# Changing a minibinder against Gossypium 5'-deoxynucleotidase

Target, 5'-deoxynucleotidase from Gossypium: MGSGSRIVFPCRAFSLAFLVPSFTSSTQLSLKSFLAHTSLPPTAFSFLRMASSSSSSLTNGNDINPSNDAAAPSPPSASSAIDFLTLCHRLKTTKRAGWVRRDVQNPESIADHMYRMGLMALIASDIPGIDQDKCVKMAIVHDIAEAIVGDITPSDGISKAEKSRREREALDHMCKLLGGGSRAKEIEELWMEYEENTSSEAKIVKDFDKVEMILQALEYENGKTSCS

Starting minibinder: MSRSERILDSLERPANAYVAKNPGSKLAPAVKLALEILKKRRKKDDDDDDDDDASDAQQAMFMELIFEIVYRLVPGSELIIEVLQDILEDD

Backbone model:
């Protein structure tokens, strides 16, 4: 192998295989050749071990950690859990408004977006002082109020304050539907932390929101979801 | 020099050279916008006296992810340019 890890041909070959031949290919090759000397990809850690710290609770224990201040006794009833999850189904069926507005055909749902952000948090490199399990959870819940209010965007003509108010009311409703215990409190706290964007974890998850959007735009541009 | 600064330096000159040498490229606007986003984040980070390792690592991760996506861009860049513009304007 060469005298170093300086070649990133796979990405460029993929791009070149798609491009119209000589004009665009020549341009792409020039950038690719020059930038191939940069080899600082993100280092991904397996967050499966950190995410599976919650799978140690799969040992059929009732309450795993009764000593916390969130020692409210129980998970939600089966009825409350099903009611909550039934409402969350709307996240799977509501298309992201930004893509709908841009006439993207068959765009991702809100849930698709949240899920991939959770994966991004799960595989991200360790960041000193950051609770990555919290980032995964935050990604999964940050848009949960949209099950009720939909995906409100700046082009909807609704102020940030009014959007926040509607989403907080929706979150309060969803927490009551879940039965209000420690699970609901955790969801509420993660959602509020993301909304306030004052913690390092929230700032990281906000960055994942942007990266997911940019990656999704790339995928649509490459024709995976384009209509003829 | 911090990790995020090294990453930006390694990307800025080649990105600028690409844009200058390929002004008619349909990829040049996306490369330019991605670079503007990264430079804006660097300036914001430089003005903050609170340059800790977590903030630097976050910036480095973001920069690497954004530019890796831009490297994969093919013709028909309109959608990604709109998204990059929205991100740049959002600060």

All structures here are predicted, and every verdict on binding is computed from them, not measured.

## E68Q and E78D

Problem: Each mutant is compared with the template, the best design so far, which is initially the starting minibinder. Its Glu68, in helix 3, has no lasting target contact, while Glu78, in helix 4, forms a backbone hydrogen bond with target Glu221. What do E68Q and E78D do?

Solution: The pair is expected to hurt and is dropped. Asp78 keeps the bond, Gln68 remains free, and the binder moves, adding a backbone bond from its Ser77 to target Glu221. These contacts do not explain the decline.

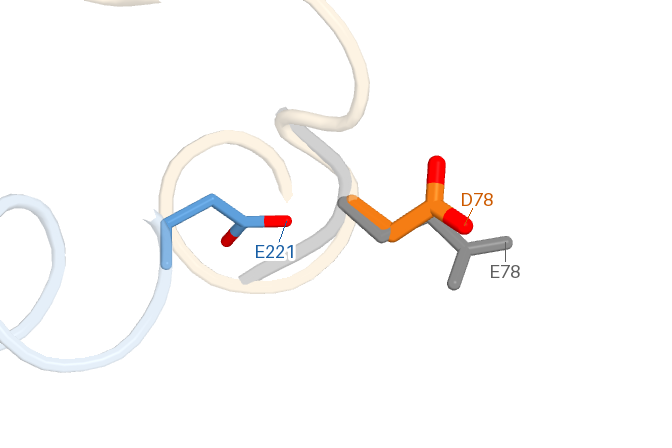
E78D beside target Glu221, with the old side chain gray, the new one orange and target residues blue. Throughout, dashed lines are the polar contacts of just the one model drawn; only those that persist from model to model count as bonds in the text.

## P14W and A57W

Problem: Binder Pro14, in helix 1, touches target Phe34, and Ala57, in helix 3, touches target Ile127. How do P14W and A57W fare?

Solution: They are predicted to be harmless, but the template stays. Trp57 reaches target Ile127 and Pro128, while Trp14 finds no regular partner. The binder shifts and its Met61 leaves Ile127, so gains and losses may cancel.

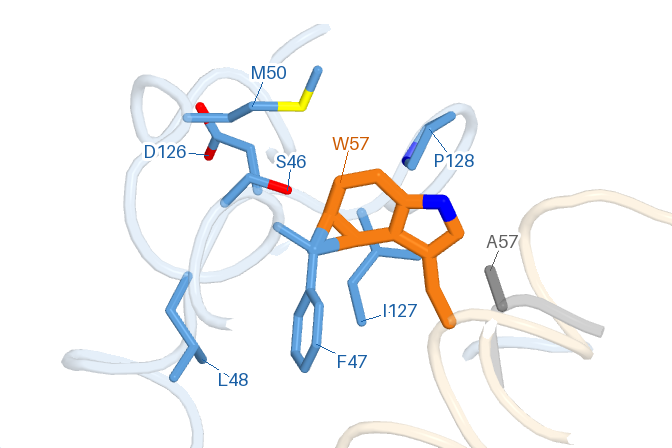
A57W with nearby target residues, including Asp126, Ile127 and Pro128.

## R72L

Problem: Binder Arg72, in helix 3, only grazes target Leu218. What follows from R72L?

Solution: The modelled interface holds level, and the change is not kept. Leu72 settles against Leu218, a natural hydrophobic pairing, but the binder moves and its Met61 loses target Ile127, possibly offsetting the gain.

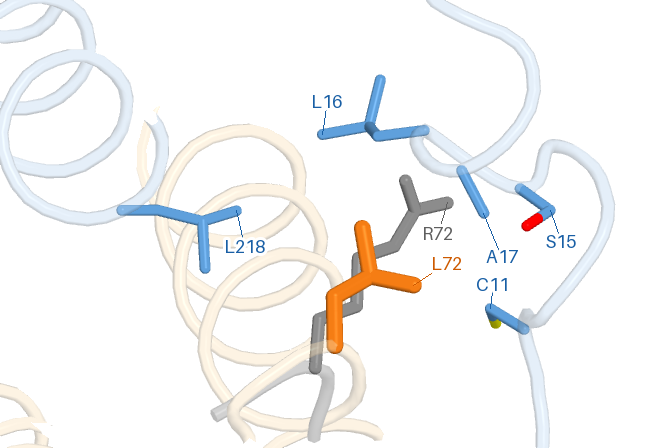
R72L with target Leu218, Cys11, Ser15, Leu16 and Ala17.

## Y18F and L79Y

Problem: Binder Tyr18, in helix 1, touches target Leu31. Leu79, in helix 4, nestles among target Trp99, Arg102, Ala217 and Tyr220, with a backbone hydrogen bond to Glu221. What about Y18F with L79Y?

Solution: The modelled interface deteriorates, so both are discarded. In a shifted pose, Phe18 meets target Ser5 and Ile7. Tyr79 keeps leucine's partners and extends to target Val104 and Lys224, which also forms a salt bridge with binder Glu78. The ring may suit this site poorly despite its reach, though Y18F could be responsible.

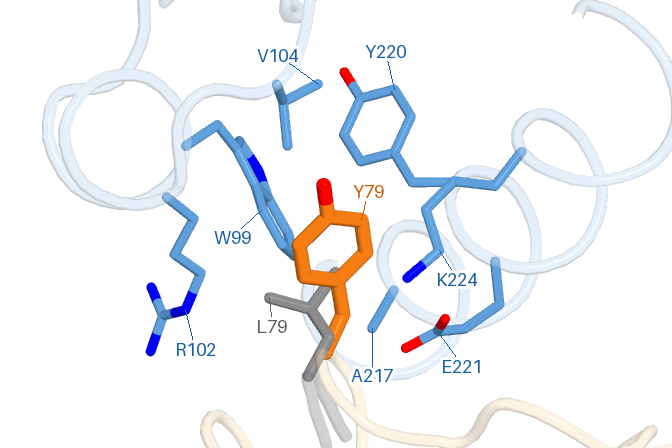
L79Y among target Trp99, Arg102, Val104, Ala217, Tyr220, Glu221 and Lys224.

## Q58K

Problem: Binder Gln58, in helix 3, lies against target Lys203 and Ile204 and hydrogen-bonds to Asp207. What is the effect of Q58K?

Solution: This mutant is predicted to be harmful and is set aside. Lys58 keeps those neighbors and forms a salt bridge with Asp207, but the binder is repositioned. A matching charge is apparently not enough, and the side chain's shape may matter too.

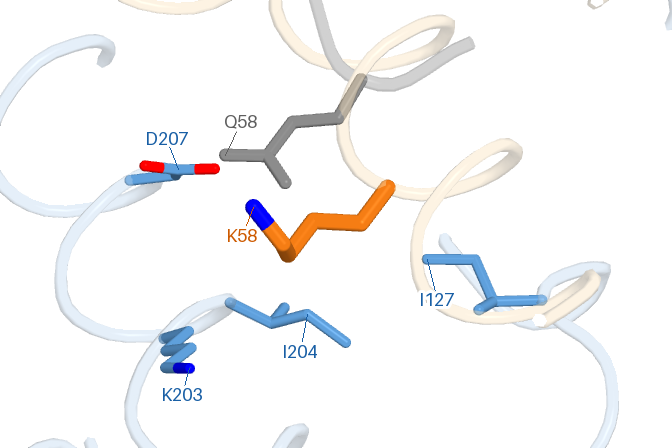
Q58K near target Ile127, Lys203, Ile204 and Asp207.

## M61W

Problem: Binder Met61, in helix 3, rests against target Ile127 and Phe208. What happens with M61W?

Solution: The change is expected to hurt badly and is rejected. Trp61 holds neither partner, and binder Gln58 loses target Lys203 as the pose alters. Binder Ala17 and Tyr18 pick up target Phe34 and Leu29, respectively. A rigid indole probably cannot fit where flexible methionine does.

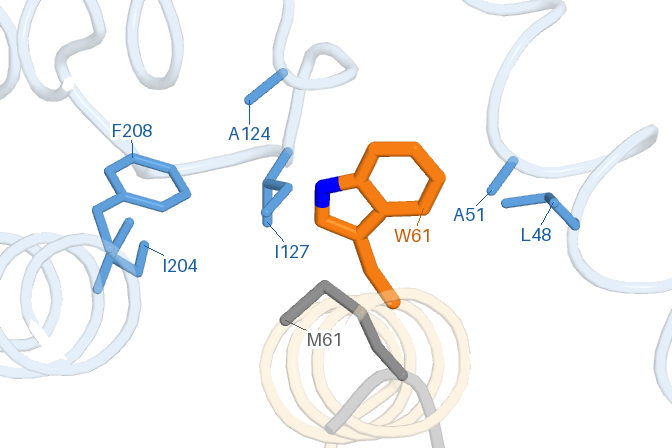
M61W with surrounding target residues, including Ala124, Ile127, Ile204 and Phe208.

## S10L and L84M

Problem: Binder Ser10, in helix 1, has no consistent target partner, while Leu84, in helix 4, touches target Ile214. How does the mutant with S10L and L84M compare?

Solution: The modelled interface deteriorates sharply, and the template stands. The binder moves, yet Met84 still meets Ile214 and Leu10 stays unengaged. The contacts offer no clear cause, and neither change can be singled out.

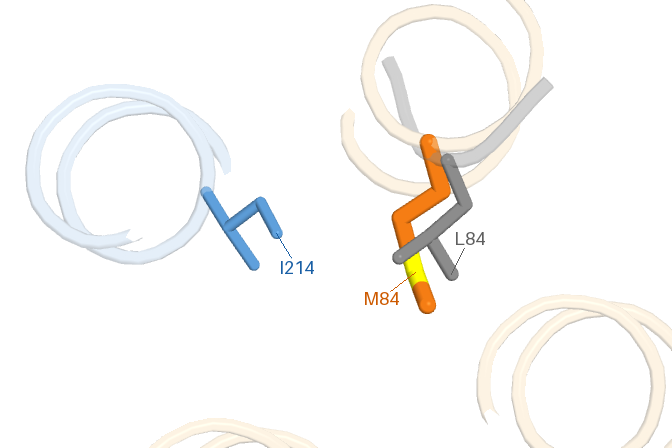
L84M beside target Ile214.

## F62L and L79F

Problem: Binder Phe62, in helix 3, covers target Asp207, Lys210 and Val211, while Leu79 sits by target Trp99, Arg102, Ala217 and Tyr220. What comes of F62L with L79F?

Solution: Together they are predicted to be harmful, and neither is retained. The binder shifts, and Leu62 touches only Asp207. Phe79 gains target Val104 and Lys224 but gives up Trp99 and Ala217. Lost hydrophobic packing at either site could account for the result.

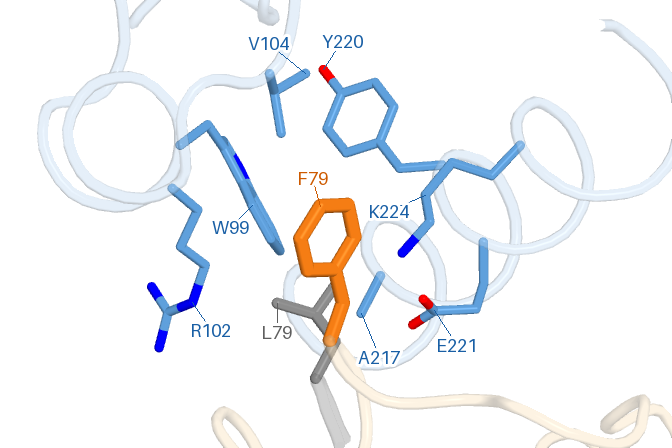
L79F amid target Trp99, Arg102, Val104, Ala217, Tyr220, Glu221 and Lys224.

## R13E

Problem: Binder Arg13, in helix 1, makes no persistent contact with the target. Does the charge reversal R13E matter?

Solution: It is predicted to be harmless and is not adopted. Although the binder moves, Glu13 also lacks a partner, which probably explains the indifference to charge.

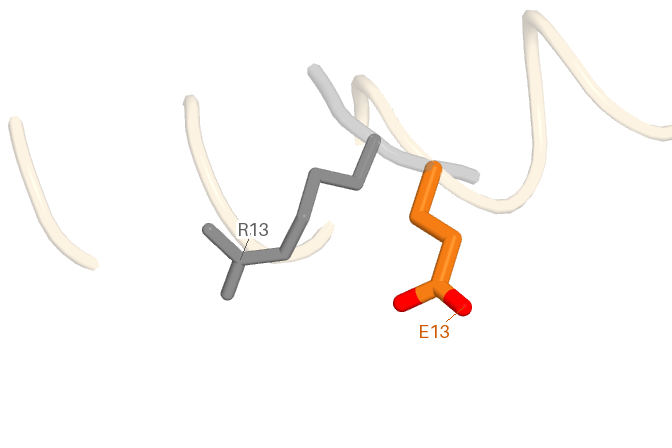
R13E, with no target residue near enough to draw.

## Q58R

Problem: Binder Gln58 still touches target Lys203 and Ile204 and hydrogen-bonds to Asp207. What does Q58R do?

Solution: The change is expected to help, and this mutant becomes the template. Arg58 keeps Lys203 and Ile204, and both lies against Asp207 and forms a salt bridge with it. Lysine offers the same charge, so arginine's advantage probably comes from its broad, flat guanidinium group fitting the site without displacing the binder.

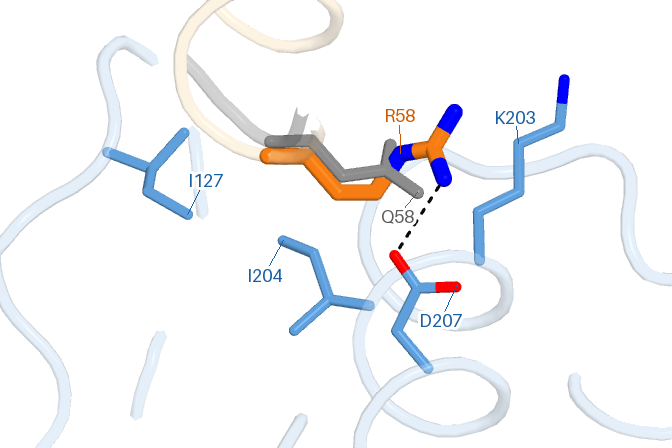
Q58R near target Ile127, Lys203, Ile204 and Asp207.

## P14D

Problem: In this template, binder Pro14 no longer touches the target reliably. What is the outcome of P14D?

Solution: The modelled interface improves, and Asp14 joins the template. It has no regular target partner either, so the contacts leave the gain unexplained. Simply removing proline may not be the reason, since the earlier mutant containing Trp14 shows no gain.

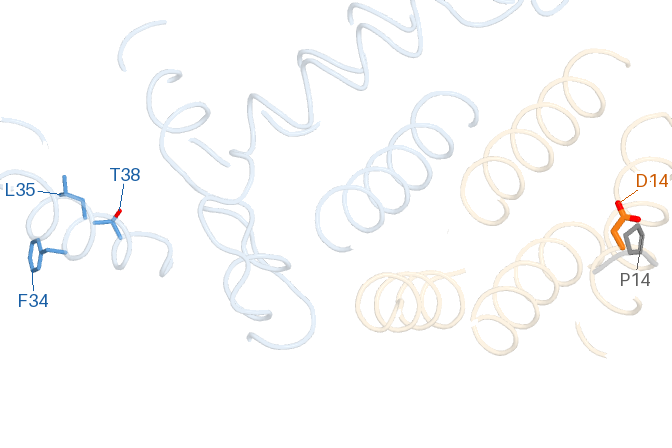
P14D with target Phe34, Leu35 and Thr38.

## V74R and P75G

Problem: In the binder loop between helices 3 and 4, Val74 now just brushes target Asn222 and Thr225, and Pro75 has no stable partner. How do V74R and P75G perform?

Solution: The pair is predicted to be helpful, and both enter the template. Arg74 and binder Arg72 form backbone hydrogen bonds with Asn222, which Gly75 lightly touches. Binder Leu73 gains target Leu218, and binder Ile66 gains target Ile214. Glycine's flexibility may let the loop settle closer, but the credit cannot be divided between the changes.

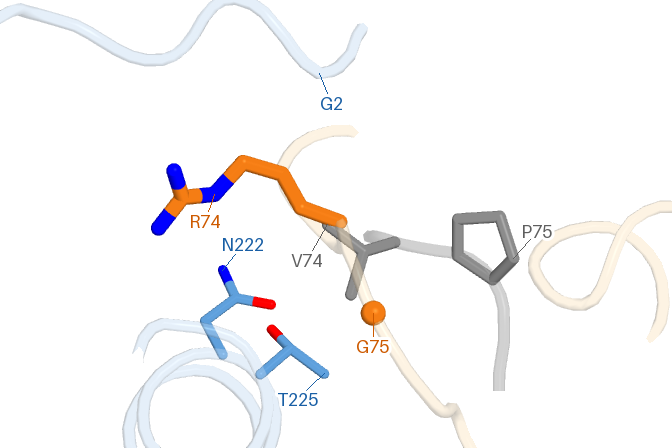
V74R and P75G with target Gly2, Asn222 and Thr225.

## E78N

Problem: Binder Glu78 retains its backbone hydrogen bond with target Glu221. What does E78N do on its own?

Solution: The modelled interface is essentially unchanged, as is the template. Asn78 keeps the bond, just as Asp78 does, suggesting that this contact depends little on the side chain.

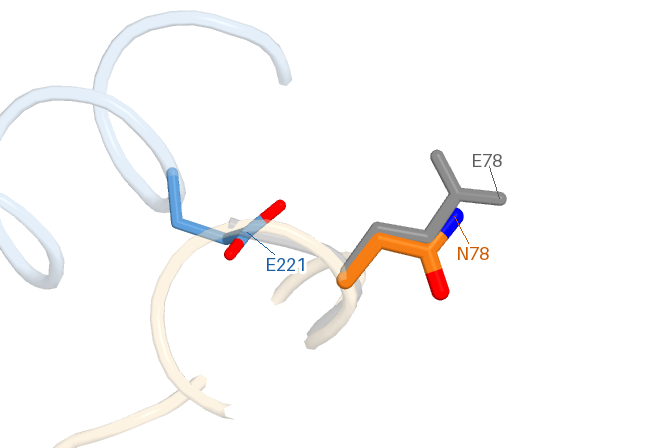
E78N beside target Glu221.

## R58L and F62W

Problem: Binder Arg58 touches target Lys203 and Ile204 and pairs with Asp207, while Phe62 spans target Asp207, Lys210 and Val211. What results from R58L with F62W?

Solution: This combination is expected to hurt and is left behind. Leu58 meets target Ile127, Ile130 and Ile204 but cannot form the salt bridge. Trp62 keeps phenylalanine's partners and hydrogen-bonds to the Asp207 backbone. Binder Ala57 loses target Ile127, and binder Ile66 loses target Val211. Giving up arginine is a plausible cause, although tryptophan's bulk may contribute.

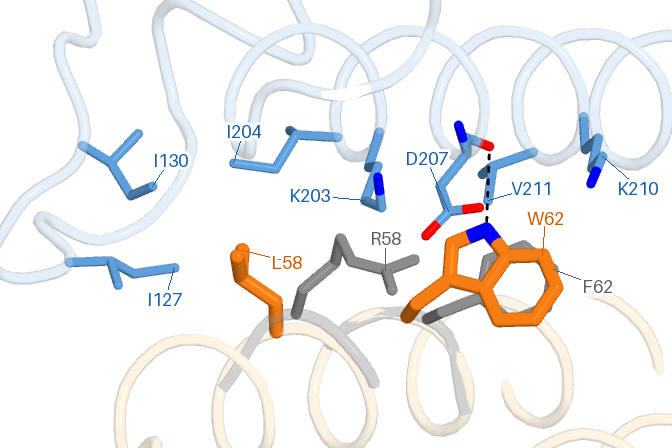
R58L and F62W with target Ile127, Ile130, Lys203, Ile204, Asp207, Lys210 and Val211.

## Y18F and L65Q

Problem: Binder Tyr18 now has no dependable target contact, and Leu65, in helix 3, touches target Val211. What do Y18F and L65Q do together?

Solution: They are predicted to be harmless and are not carried forward. Phe18 remains unengaged, and Gln65 still meets Val211, though binder Ile66 loses it. Position 65 seems to tolerate a polar side chain.

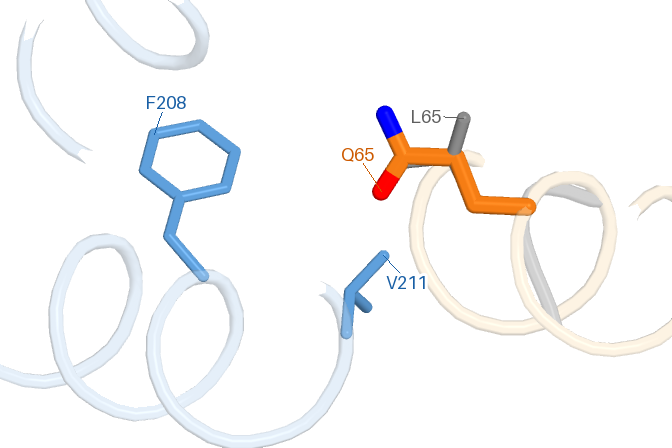
L65Q near target Phe208 and Val211.

## F62M and L65A

Problem: Binder Phe62 lies across target Asp207, Lys210 and Val211, and Leu65 also touches Val211. How do F62M and L65A fare?

Solution: The pair is expected to make little difference, so the template remains. Met62 preserves all of phenylalanine's partners, unlike Leu62 earlier. Ala65 still reaches Val211, while binder Ile66 loses it. Reach may matter more than aromaticity at position 62.

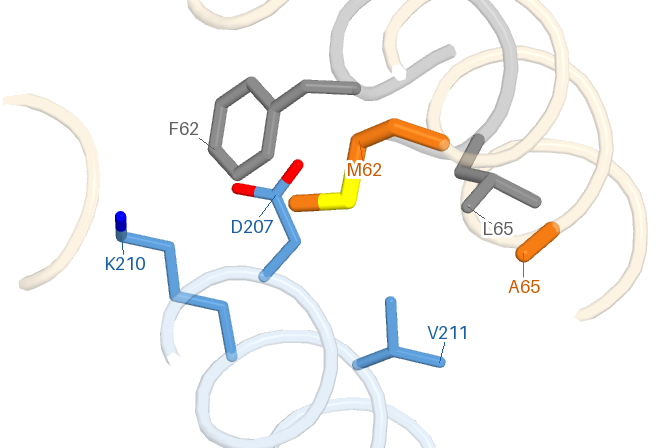
F62M and L65A with target Asp207, Lys210 and Val211.

## What the target wants from a binder

The best design carries P14D, Q58R, V74R and P75G. Its modelled interface is confidently predicted and greatly improved over the start.

Final minibinder: MSRSERILDSLERDANAYVAKNPGSKLAPAVKLALEILKKRRKKDDDDDDDDDASDARQAMFMELIFEIVYRLRGGSELIIEVLQDILEDD

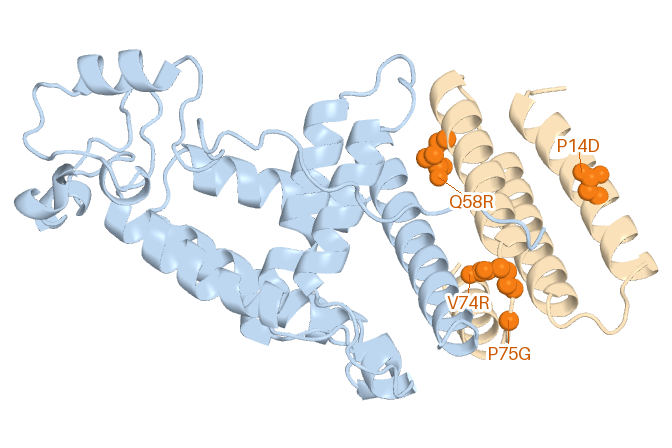
The final complex, with the target pale blue, the binder pale orange and side chains that differ from the start as orange spheres.

The predictions favor a hydrophobic face, formed by binder helices 3 and 4, against target Phe208, Val211, Ile214, Ala217 and Leu218. Binder Met61, Phe62, Ile66, Ile69, Ile80, Val83, Leu84 and Ile87 supply it, with Leu79 reaching target Trp99 and Tyr220. Position 61 favors methionine over tryptophan. Position 62 appears to need a side chain that reaches target Lys210 and Val211, while position 65 seems permissive.

Around that face, the models favor arginine at binder position 58, which joins binder Arg41 in pairing with target Asp207. Binder Glu82 and Asp86 pair with target Arg102. The Arg74 and Gly75 loop is favored, alongside backbone hydrogen bonds to target Glu221 and Asn222. So is Asp14, for reasons that remain unclear.

The predictions argue against lysine at binder position 58 and tryptophan at 61. Leucine at 58 or 62, aromatic rings at 79, and the pairs S10L with L84M and E68Q with E78D also warrant caution, though that evidence comes only from mutants with two changes.